# Molecular recognition at the surface of YbeY

YbeY is a bacterial endoribonuclease involved in ribosomal RNA maturation. The site considered here spans several strands and the helices and loops around them. The binder is a 66-residue miniprotein with two helices and a tail.

Target sequence: METDIIPPSCCKIKSKNISLIVKHIFKELYPDIGKNKVLEIIFVSENEIRDYNKQYRKIPRSTNVLTFMYSELDDYIPTLASIVLCIDVIKRRAKAHKRGINDELKHTLIHGILHAAGFDHHKLSQRKKMRALEDKYMKEFQTVVLI

Starting binder: MKSKEELLEELKEVYVSISKAFRKKYREKGKNSPVSPSDLLELHIFYYIVVSFLLGKDYELKVKDS

In silico complex, binder last:
Amino acid sequence: METDIIPPSCCKIKSKNISLIVKHIFKELYPDIGKNKVLEIIFVSENEIRDYNKQYRKIPRSTNVLTFMYSELDDYIPTLASIVLCIDVIKRRAKAHKRGINDELKHTLIHGILHAAGFDHHKLSQRKKMRALEDKYMKEFQTVVLI
Amino acid sequence: MKSKEELLEELKEVYVSISKAFRKKYREKGKNSPVSPSDLLELHIFYYIVVSFLLGKDYELKVKDS
């Protein structure tokens, strides 16, 4: 799985480490997926992510992450998904959760990666499975620095 | 006459070329780029819709939150 990362303008991120997390998760969960696919990771402003949330989910609020999934199409679309992140919302949530920005970004990123891999949390059983994977990968990557 | 498959392949080539040009401009100019990260996202969404239409599929774009 290749990654294409458009970093935030406001701070430096460790794009190589983001790519390593993506490759590890996809190799473990879907080793045959993404041979000619790209996972796109885009950092946007709070106004931009709020506008996307309003336009595509009909929820006029900012959020930390939106995952746009293109996987239902054939090999005609080279991008598997776009994980759209807002560092300002992530920073604010990190403060509210009383934890570091690195762990908040990491958790948010892993959440988006799992959506891109086809996981969901609409039903209770889906939420439990997704949370279990999030906890597992947060532990596995606990020493990895992203920001 | 071009087949649907040939048209889809040509469209993919155009999309890839435009996407590369947008990324190159953003890398070169950063904040001063006429192309923003959100413009790249809109390009991907537009391409998804067009491909979905040409394949005769429902183009329900799935978007998930936190």
């Amino acid at each position: 799985m290749e990654t294409d990362i458009i970093p935030p303008s406001c701070c430096k991120i460790k794009s190589k480490n983001i790519s390593l997390i993506v490759k590890h998760i996809f190799k473990e969960l879907y080793p045959d997926i993404g041979k000619n696919k790209v996972l796109e990771i885009i950092f946007v402003s709070e106004n931009e992510i709020r506008d996307y949330n309003k336009q595509y989910r009909k929820i006029p609020r900012s959020t930390n992450v939106l995952t746009f999934m293109y996987s239902e199409l054939d090999d005609y679309i080279p991008t598997l998904a776009s994980i759209v992140l807002c560092i300002d919302v992530i920073k604010r949530r990190a403060k509210a959760h009383k934890r570091g920005i690195n762990d908040e970004l990491k958790h948010t990123l892993i959440h988006g990666i799992l959506h891109a891999a086809g996981f969901d949390h609409h039903k209770l059983s889906q939420r439990k499975k997704m949370r279990a994977l999030e906890d597992k990968y947060m532990k596995e990557f606990q020493t990895v620095v992203l920001i | 006459m071009k087949s649907k498959e040939e048209l889809l392949e040509e469209l993919k080539e155009v999309y890839v070329s435009i996407s590369k040009a947008f990324r190159k401009k953003y890398r070169e100019k950063g904040k001063n780029s006429p192309v923003s990260p959100s413009d790249l996202l809109e390009l991907h969404i537009f391409y998804y819709i067009v491909v979905s239409f040409l394949l005769g599929k429902d183009y329900e774009l799935k978007v998930k939150d936190s």

All structures and effects on binding are computed, from a model's assessment of the predicted interface, and none is measured. Each trial alters the baseline, the best binder so far, and replaced residues always belong to the binder.

## The helices and the target's aromatic surface

Trial 1 puts glycine in place of Ser38 and alanine in place of Ser52. This variant is predicted to gain affinity and becomes the baseline. Position 38, in the second helix, loses a side-chain hydrogen bond to target Glu48 but keeps its backbone bond to target Tyr52. Position 52 only grazes the target either way, so the contacts leave the gain unexplained.

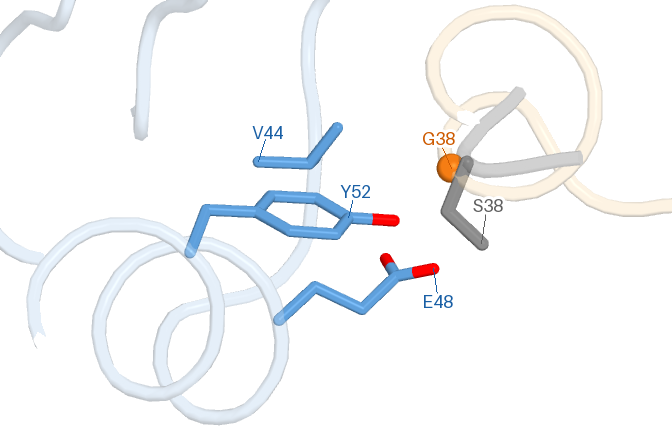
Glycine in place of Ser38 near target Glu48 and Tyr52, with the old side chain gray, the new orange and target residues blue. Only one of the repeated predictions is pictured each time, with dashes for its possible hydrogen bonds; the text follows the consensus of the predictions, so the two can differ.

In trial 2, methionine in place of Leu41 and glycine in place of Val63 are predicted to impair binding. Methionine keeps leucine's packing on target Tyr52, Phe68 and Val84 and reaches further. Glycine, in the tail, gives up packing on target Arg57, Leu66 and Phe68, plausibly the costlier change.

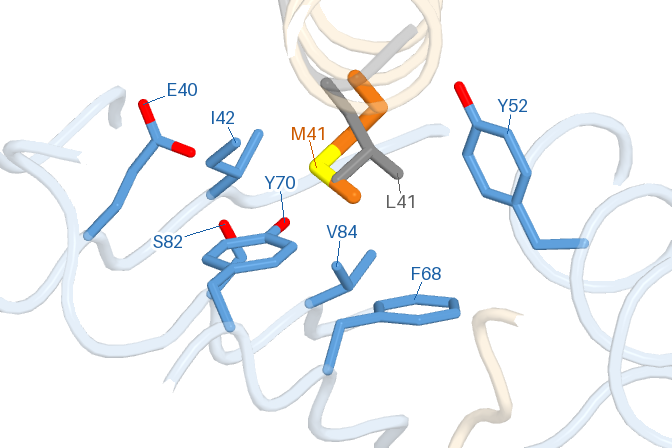
Methionine in place of Leu41 among target Ile42, Tyr52, Phe68 and Val84.

Carrying isoleucine in place of Tyr47, the binder of trial 3 is expected to attach less firmly. Tyrosine packs on target Tyr76 and Ile77 and hydrogen-bonds to the Tyr76 backbone. Isoleucine, shorter and without a hydroxyl, makes no lasting contact.

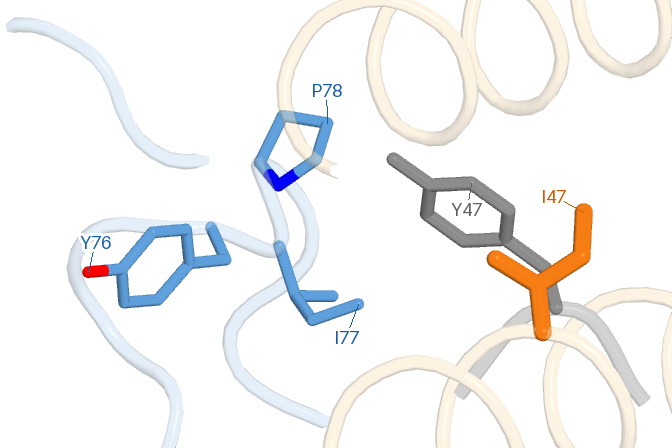
Isoleucine in place of Tyr47 beside target Tyr76 and Ile77.

With tryptophan in place of Glu5 and histidine in place of Ser66, the trial 4 variant is predicted to lose affinity. Tryptophan finds no stable partner in the target. At the tail's tip, histidine rests on target Asn64 but loses serine's hydrogen bonds to Asn64 and Arg93.

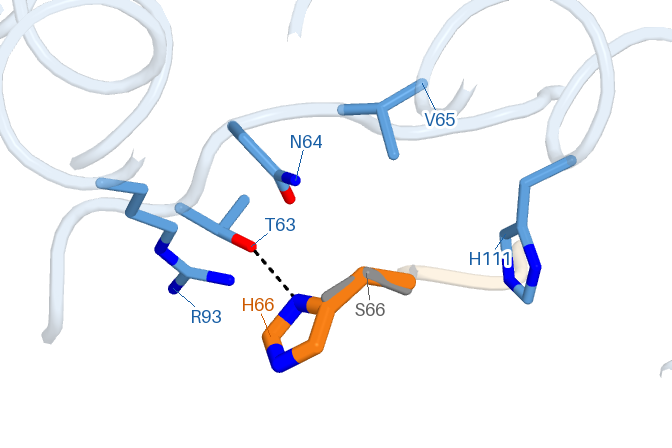
Histidine in place of Ser66 near target Asn64 and Arg93.

In trial 5, lysine in place of Arg23, aspartate in place of Glu42 and proline in place of Lys62 are predicted to improve binding, and all enter the baseline. Lysine, in the first helix, keeps the salt bridges to target Asp4 and Glu40 and adds packing on Ile6. Aspartate still hydrogen-bonds to target Tyr52. Proline retains the backbone bond to target Met69 and may stiffen the tail. Their separate contributions are unknown.

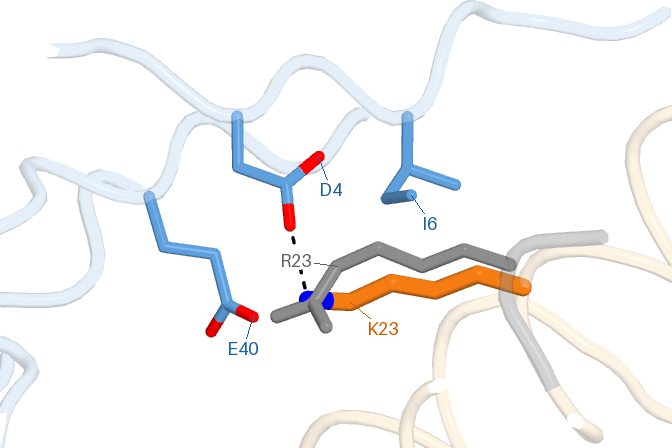
Lysine in place of Arg23 with target Asp4, Ile6 and Glu40.

Given methionine in place of Leu40 and alanine in place of Leu41 in trial 6, the binder is expected to hold less firmly. Methionine still packs on target Ile6. Alanine reaches Tyr52 but abandons target Ile42, Phe68 and Val84, likely leaving this hydrophobic patch underfilled.

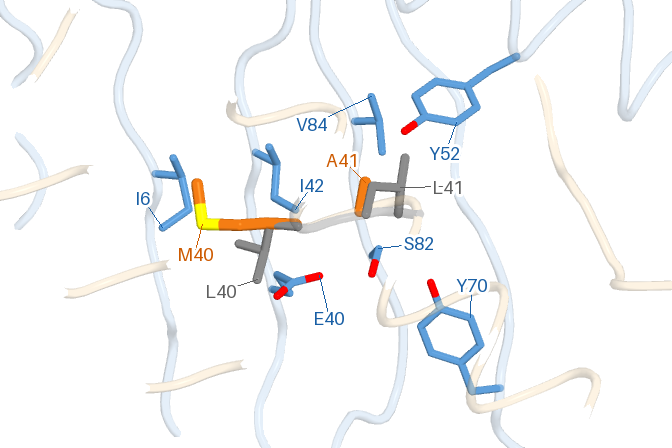
Alanine in place of Leu41 and methionine in place of Leu40 near target Ile6, Ile42, Tyr52 and Val84.

Trial 7 combines glutamine in place of Lys31, glycine in place of Ile45 and alanine in place of Tyr48. The variant roughly keeps its predicted affinity, so the baseline stands. Position 31 remains peripheral, but position 45 loses packing on target Tyr56 and Phe68, and position 48 on Tyr70, Leu73 and Ile77. New first-helix contacts with target Pro78 and Thr79 may compensate.

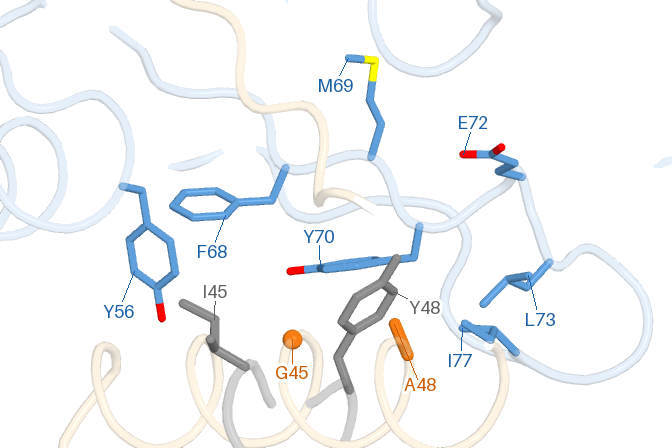
Alanine in place of Tyr48 and glycine in place of Ile45 facing target Tyr56, Phe68, Tyr70 and Leu73.

## The tail and the neighboring helix contacts

In trial 8, phenylalanine in place of both Leu8 and Tyr47, with leucine in place of Pro62, is predicted to weaken binding. Positions 8 and 62 keep their contacts with target Tyr76 and Met69, respectively. Phe47 still packs on target Ile77 but cannot hydrogen-bond to the Tyr76 backbone, which suggests that the hydroxyl matters.

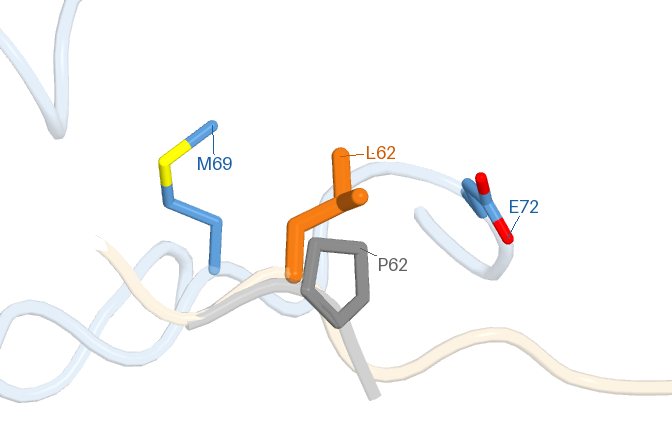
Leucine in place of Pro62 beside target Met69.

Carrying serine in place of Gly38 and alanine in place of Ser66, the trial 9 binder is expected to attach about as firmly, and neither is kept. Serine restores the side-chain bond to target Glu48, while position 66 merely brushes the target before and after. Glycine therefore seems inessential at position 38.

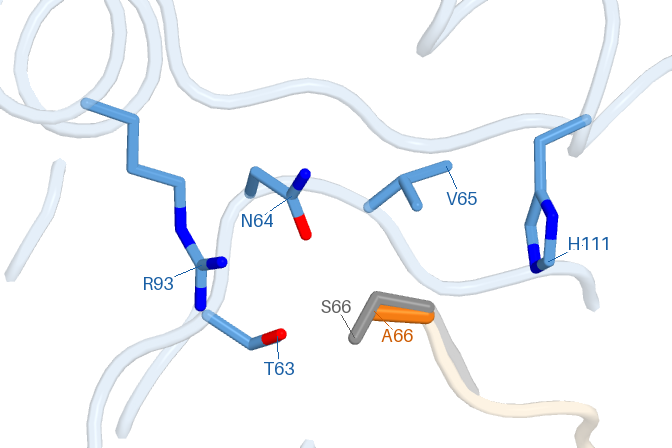
Alanine in place of Ser66 near target Thr63, Asn64 and His111.

The trial 10 variant, with isoleucine in place of Leu55 and lysine in place of Leu61, is modelled as losing affinity. Isoleucine preserves packing on target Tyr76. Lysine forfeits the tail's packing on target Phe68 and Tyr70, perhaps because its charge suits these rings poorly.

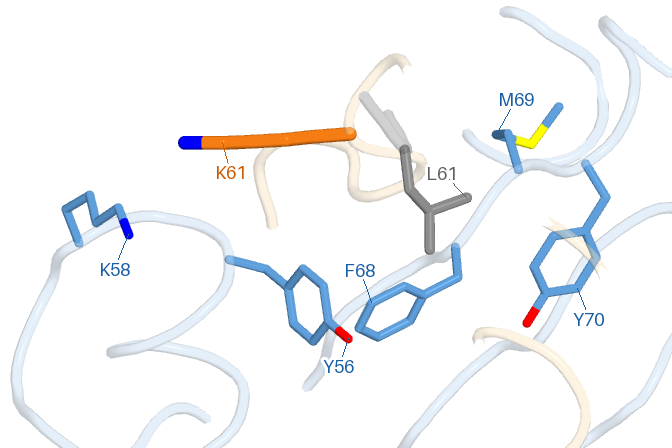
Lysine in place of Leu61 near target Tyr56, Phe68 and Tyr70.

In trial 11, serine in place of Leu41 and phenylalanine in place of Tyr48 are predicted to impair binding. Phenylalanine keeps tyrosine's packing partners. Serine hydrogen-bonds to target Tyr52 but, like alanine, leaves Ile42, Phe68 and Val84, and a polar bond appears a poor trade for that packing.

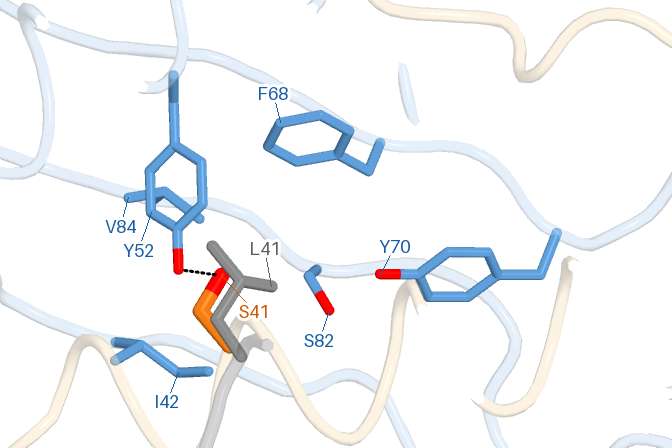
Serine in place of Leu41 facing target Ile42, Tyr52, Phe68 and Val84.

With arginine in place of Leu8, methionine in place of Asp42 and tyrosine in place of Pro62, the trial 12 binder is expected to attach far less firmly. Positions 8 and 62 keep their partners, but methionine loses the hydrogen bond to target Tyr52, and binder Lys23 loses its salt bridge to target Glu40. No single cause is isolated.

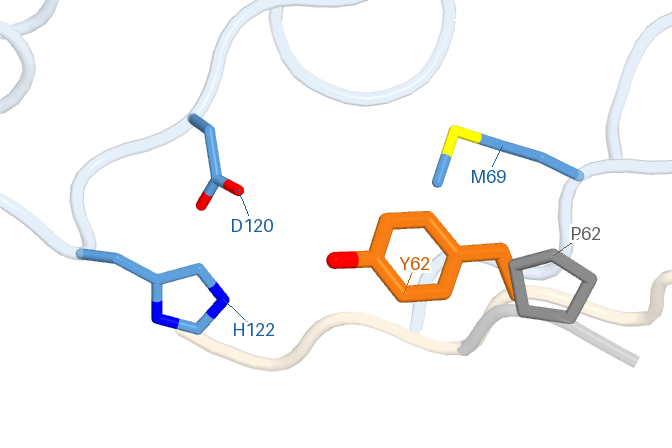
Tyrosine in place of Pro62 near target Met69 and Asp120.

Trial 13 puts asparagine in place of Arg27, alanine in place of Leu40 and serine in place of Lys64. This variant is predicted to lose much affinity. Near the target's N-terminus, position 27 loses a salt bridge to Asp4 and a hydrogen bond to the Ile5 backbone, and position 40 its packing on Ile6. The tail also loses its salt bridge to target Asp120.

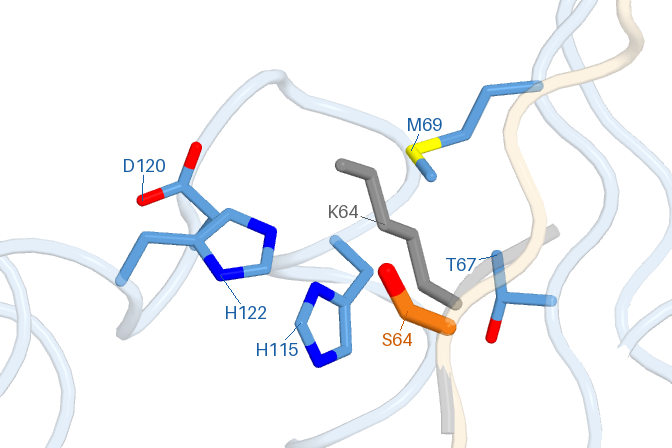
Serine in place of Lys64 near target Thr67, His115 and Asp120.

## Around the target's Pro78 loop

In trial 14, serine in place of His44 is predicted to improve binding and joins the baseline. Serine, in the second helix, keeps the hydrogen bond to target Glu40 and packing on Tyr70 but releases Thr79. Binder Tyr15 now hydrogen-bonds to Thr79 and, with binder Lys12, packs on target Pro78. The smaller residue may let the first helix settle against this loop.

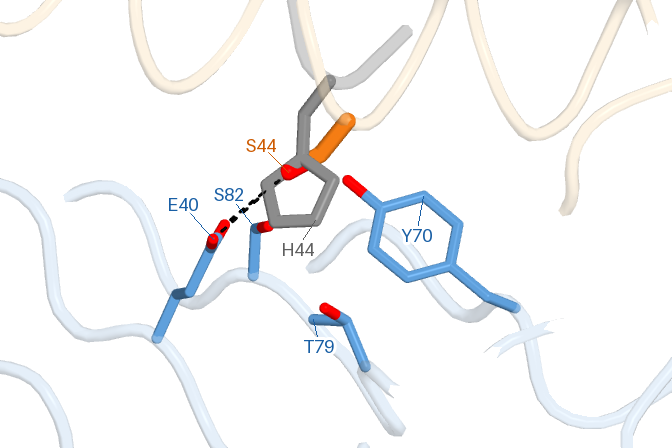
Serine in place of His44 with target Glu40, Tyr70 and Thr79.

Carrying asparagine in place of both Ser44 and Tyr47, the trial 15 binder is expected to hold less firmly. Asn44 regains contact with target Thr79, while Asn47 loses the bond to the target Tyr76 backbone and the packing on Ile77. The result again points to tyrosine at position 47, although Asn44 may contribute.

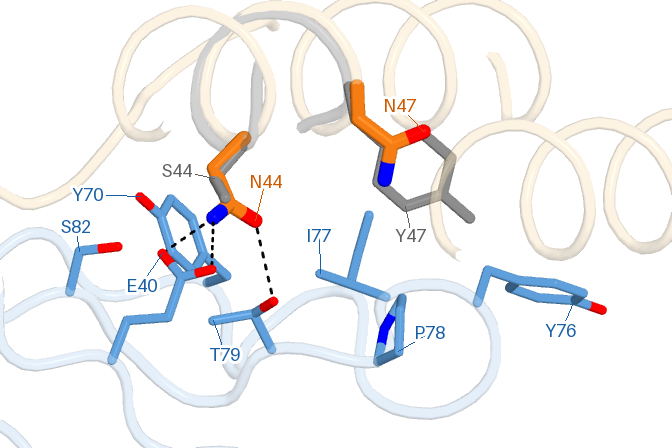
Asparagine in place of Ser44 and Tyr47 near target Glu40, Tyr76, Ile77 and Thr79.

With asparagine in place of Tyr15 and glycine in place of Ser66, the trial 16 variant loses predicted affinity. Asparagine scarcely reaches target Pro78 and drops the bond to Thr79. Glycine trades side-chain bonds to target Asn64 and Arg93 for backbone bonds to Val65 and His111. Either change could be responsible.

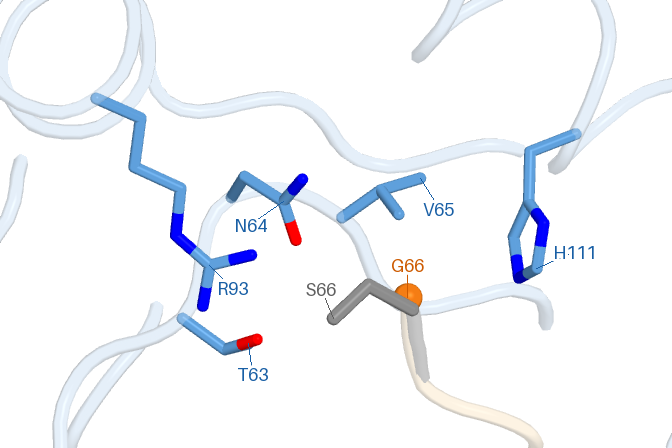
Glycine in place of Ser66 near target Asn64, Val65, Arg93 and His111.

## The hydrophobic patch and the tail's path

In trial 17, valine in place of Leu41, arginine in place of Ile49 and serine in place of Lys64 are predicted to make little difference to binding, and none is kept. Valine preserves leucine's hydrophobic contacts, and arginine only skims the target. Serine loses the salt bridge to target Asp120 but hydrogen-bonds to His115.

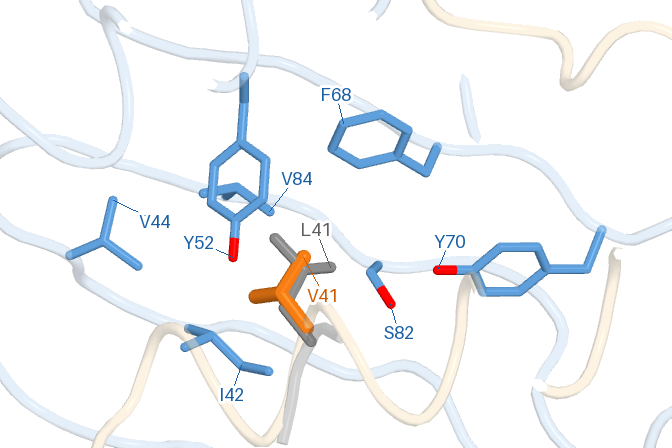
Valine in place of Leu41 among target Ile42, Tyr52, Phe68 and Val84.

Given proline in place of Leu61 and serine in place of Lys64, the trial 18 binder is expected to attach about as firmly, leaving the baseline unchanged. Proline retains packing only on target Tyr70, and serine keeps the backbone bond to target Thr67. The Asp120 salt bridge again seems dispensable, which suggests that the loss in trial 13 arises mainly at binder positions 27 or 40.

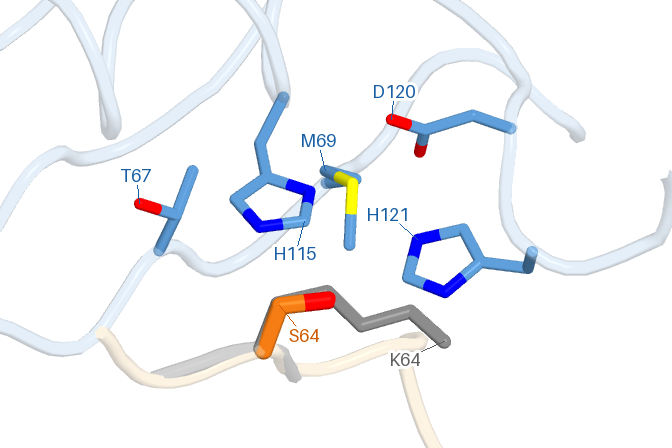
Serine in place of Lys64 beside target Thr67, His115 and Asp120.

The trial 19 variant, with phenylalanine in place of Leu61 and serine in place of Asp65, roughly keeps its predicted affinity and is not adopted. Phenylalanine still packs on target Phe68 and Tyr70. Serine exchanges a salt bridge with target Arg57 for a hydrogen bond, and the backbone bonds to His111 and His115 persist.

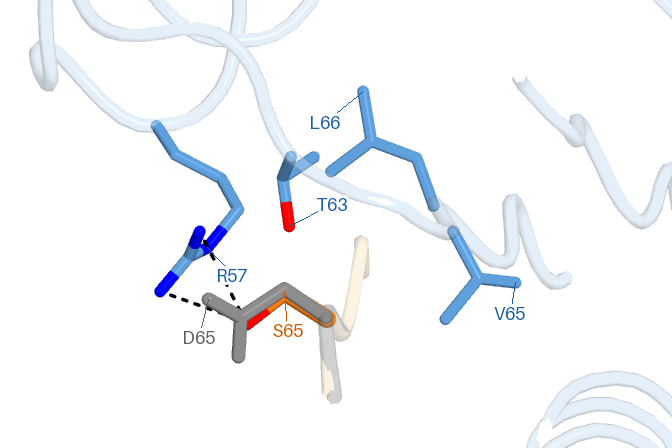
Serine in place of Asp65 beside target Arg57.

## What the surface asks of a binder

The best design is that of trial 14, carrying Lys23, Gly38, Asp42, Ser44, Ala52 and Pro62. Its interface is modelled with confidence, and it is predicted to bind far better than the starting binder.

Final binder: MKSKEELLEELKEVYVSISKAFKKKYREKGKNSPVSPGDLLDLSIFYYIVVAFLLGKDYELPVKDS

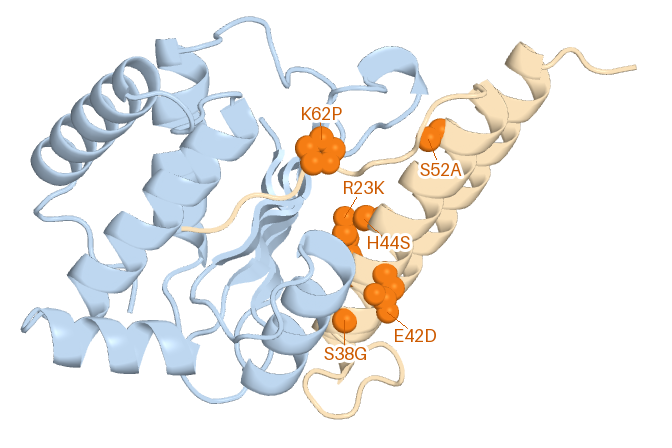
The final complex, with the target pale blue, the binder pale orange and side chains that differ from the start as orange spheres.

In the second helix, the predictions favor a branched hydrophobic residue at position 41, leucine or valine, against target Ile42, Tyr52, Phe68 and Val84. They favor tyrosine at 47 to reach the target Tyr76 backbone, and serine over histidine at 44 beside target Glu40. Less directly, they support a hydrogen-bonding residue at 42 for target Tyr52, tyrosine at 15 against target Pro78, positive charges at 23 and 27 near target Asp4, and leucine at 40 on target Ile6.

In the tail, they favor backbone bonds to target Thr67 and Met69, nonpolar residues at 61 and 63, and possibly proline at 62. Serine appears tolerated at 64 and 65. The predictions discourage removing Tyr47 and, on evidence from combined replacements, alanine or serine at 41, lysine at 61, glycine at 63 and stripping the contacts with the target's N-terminus.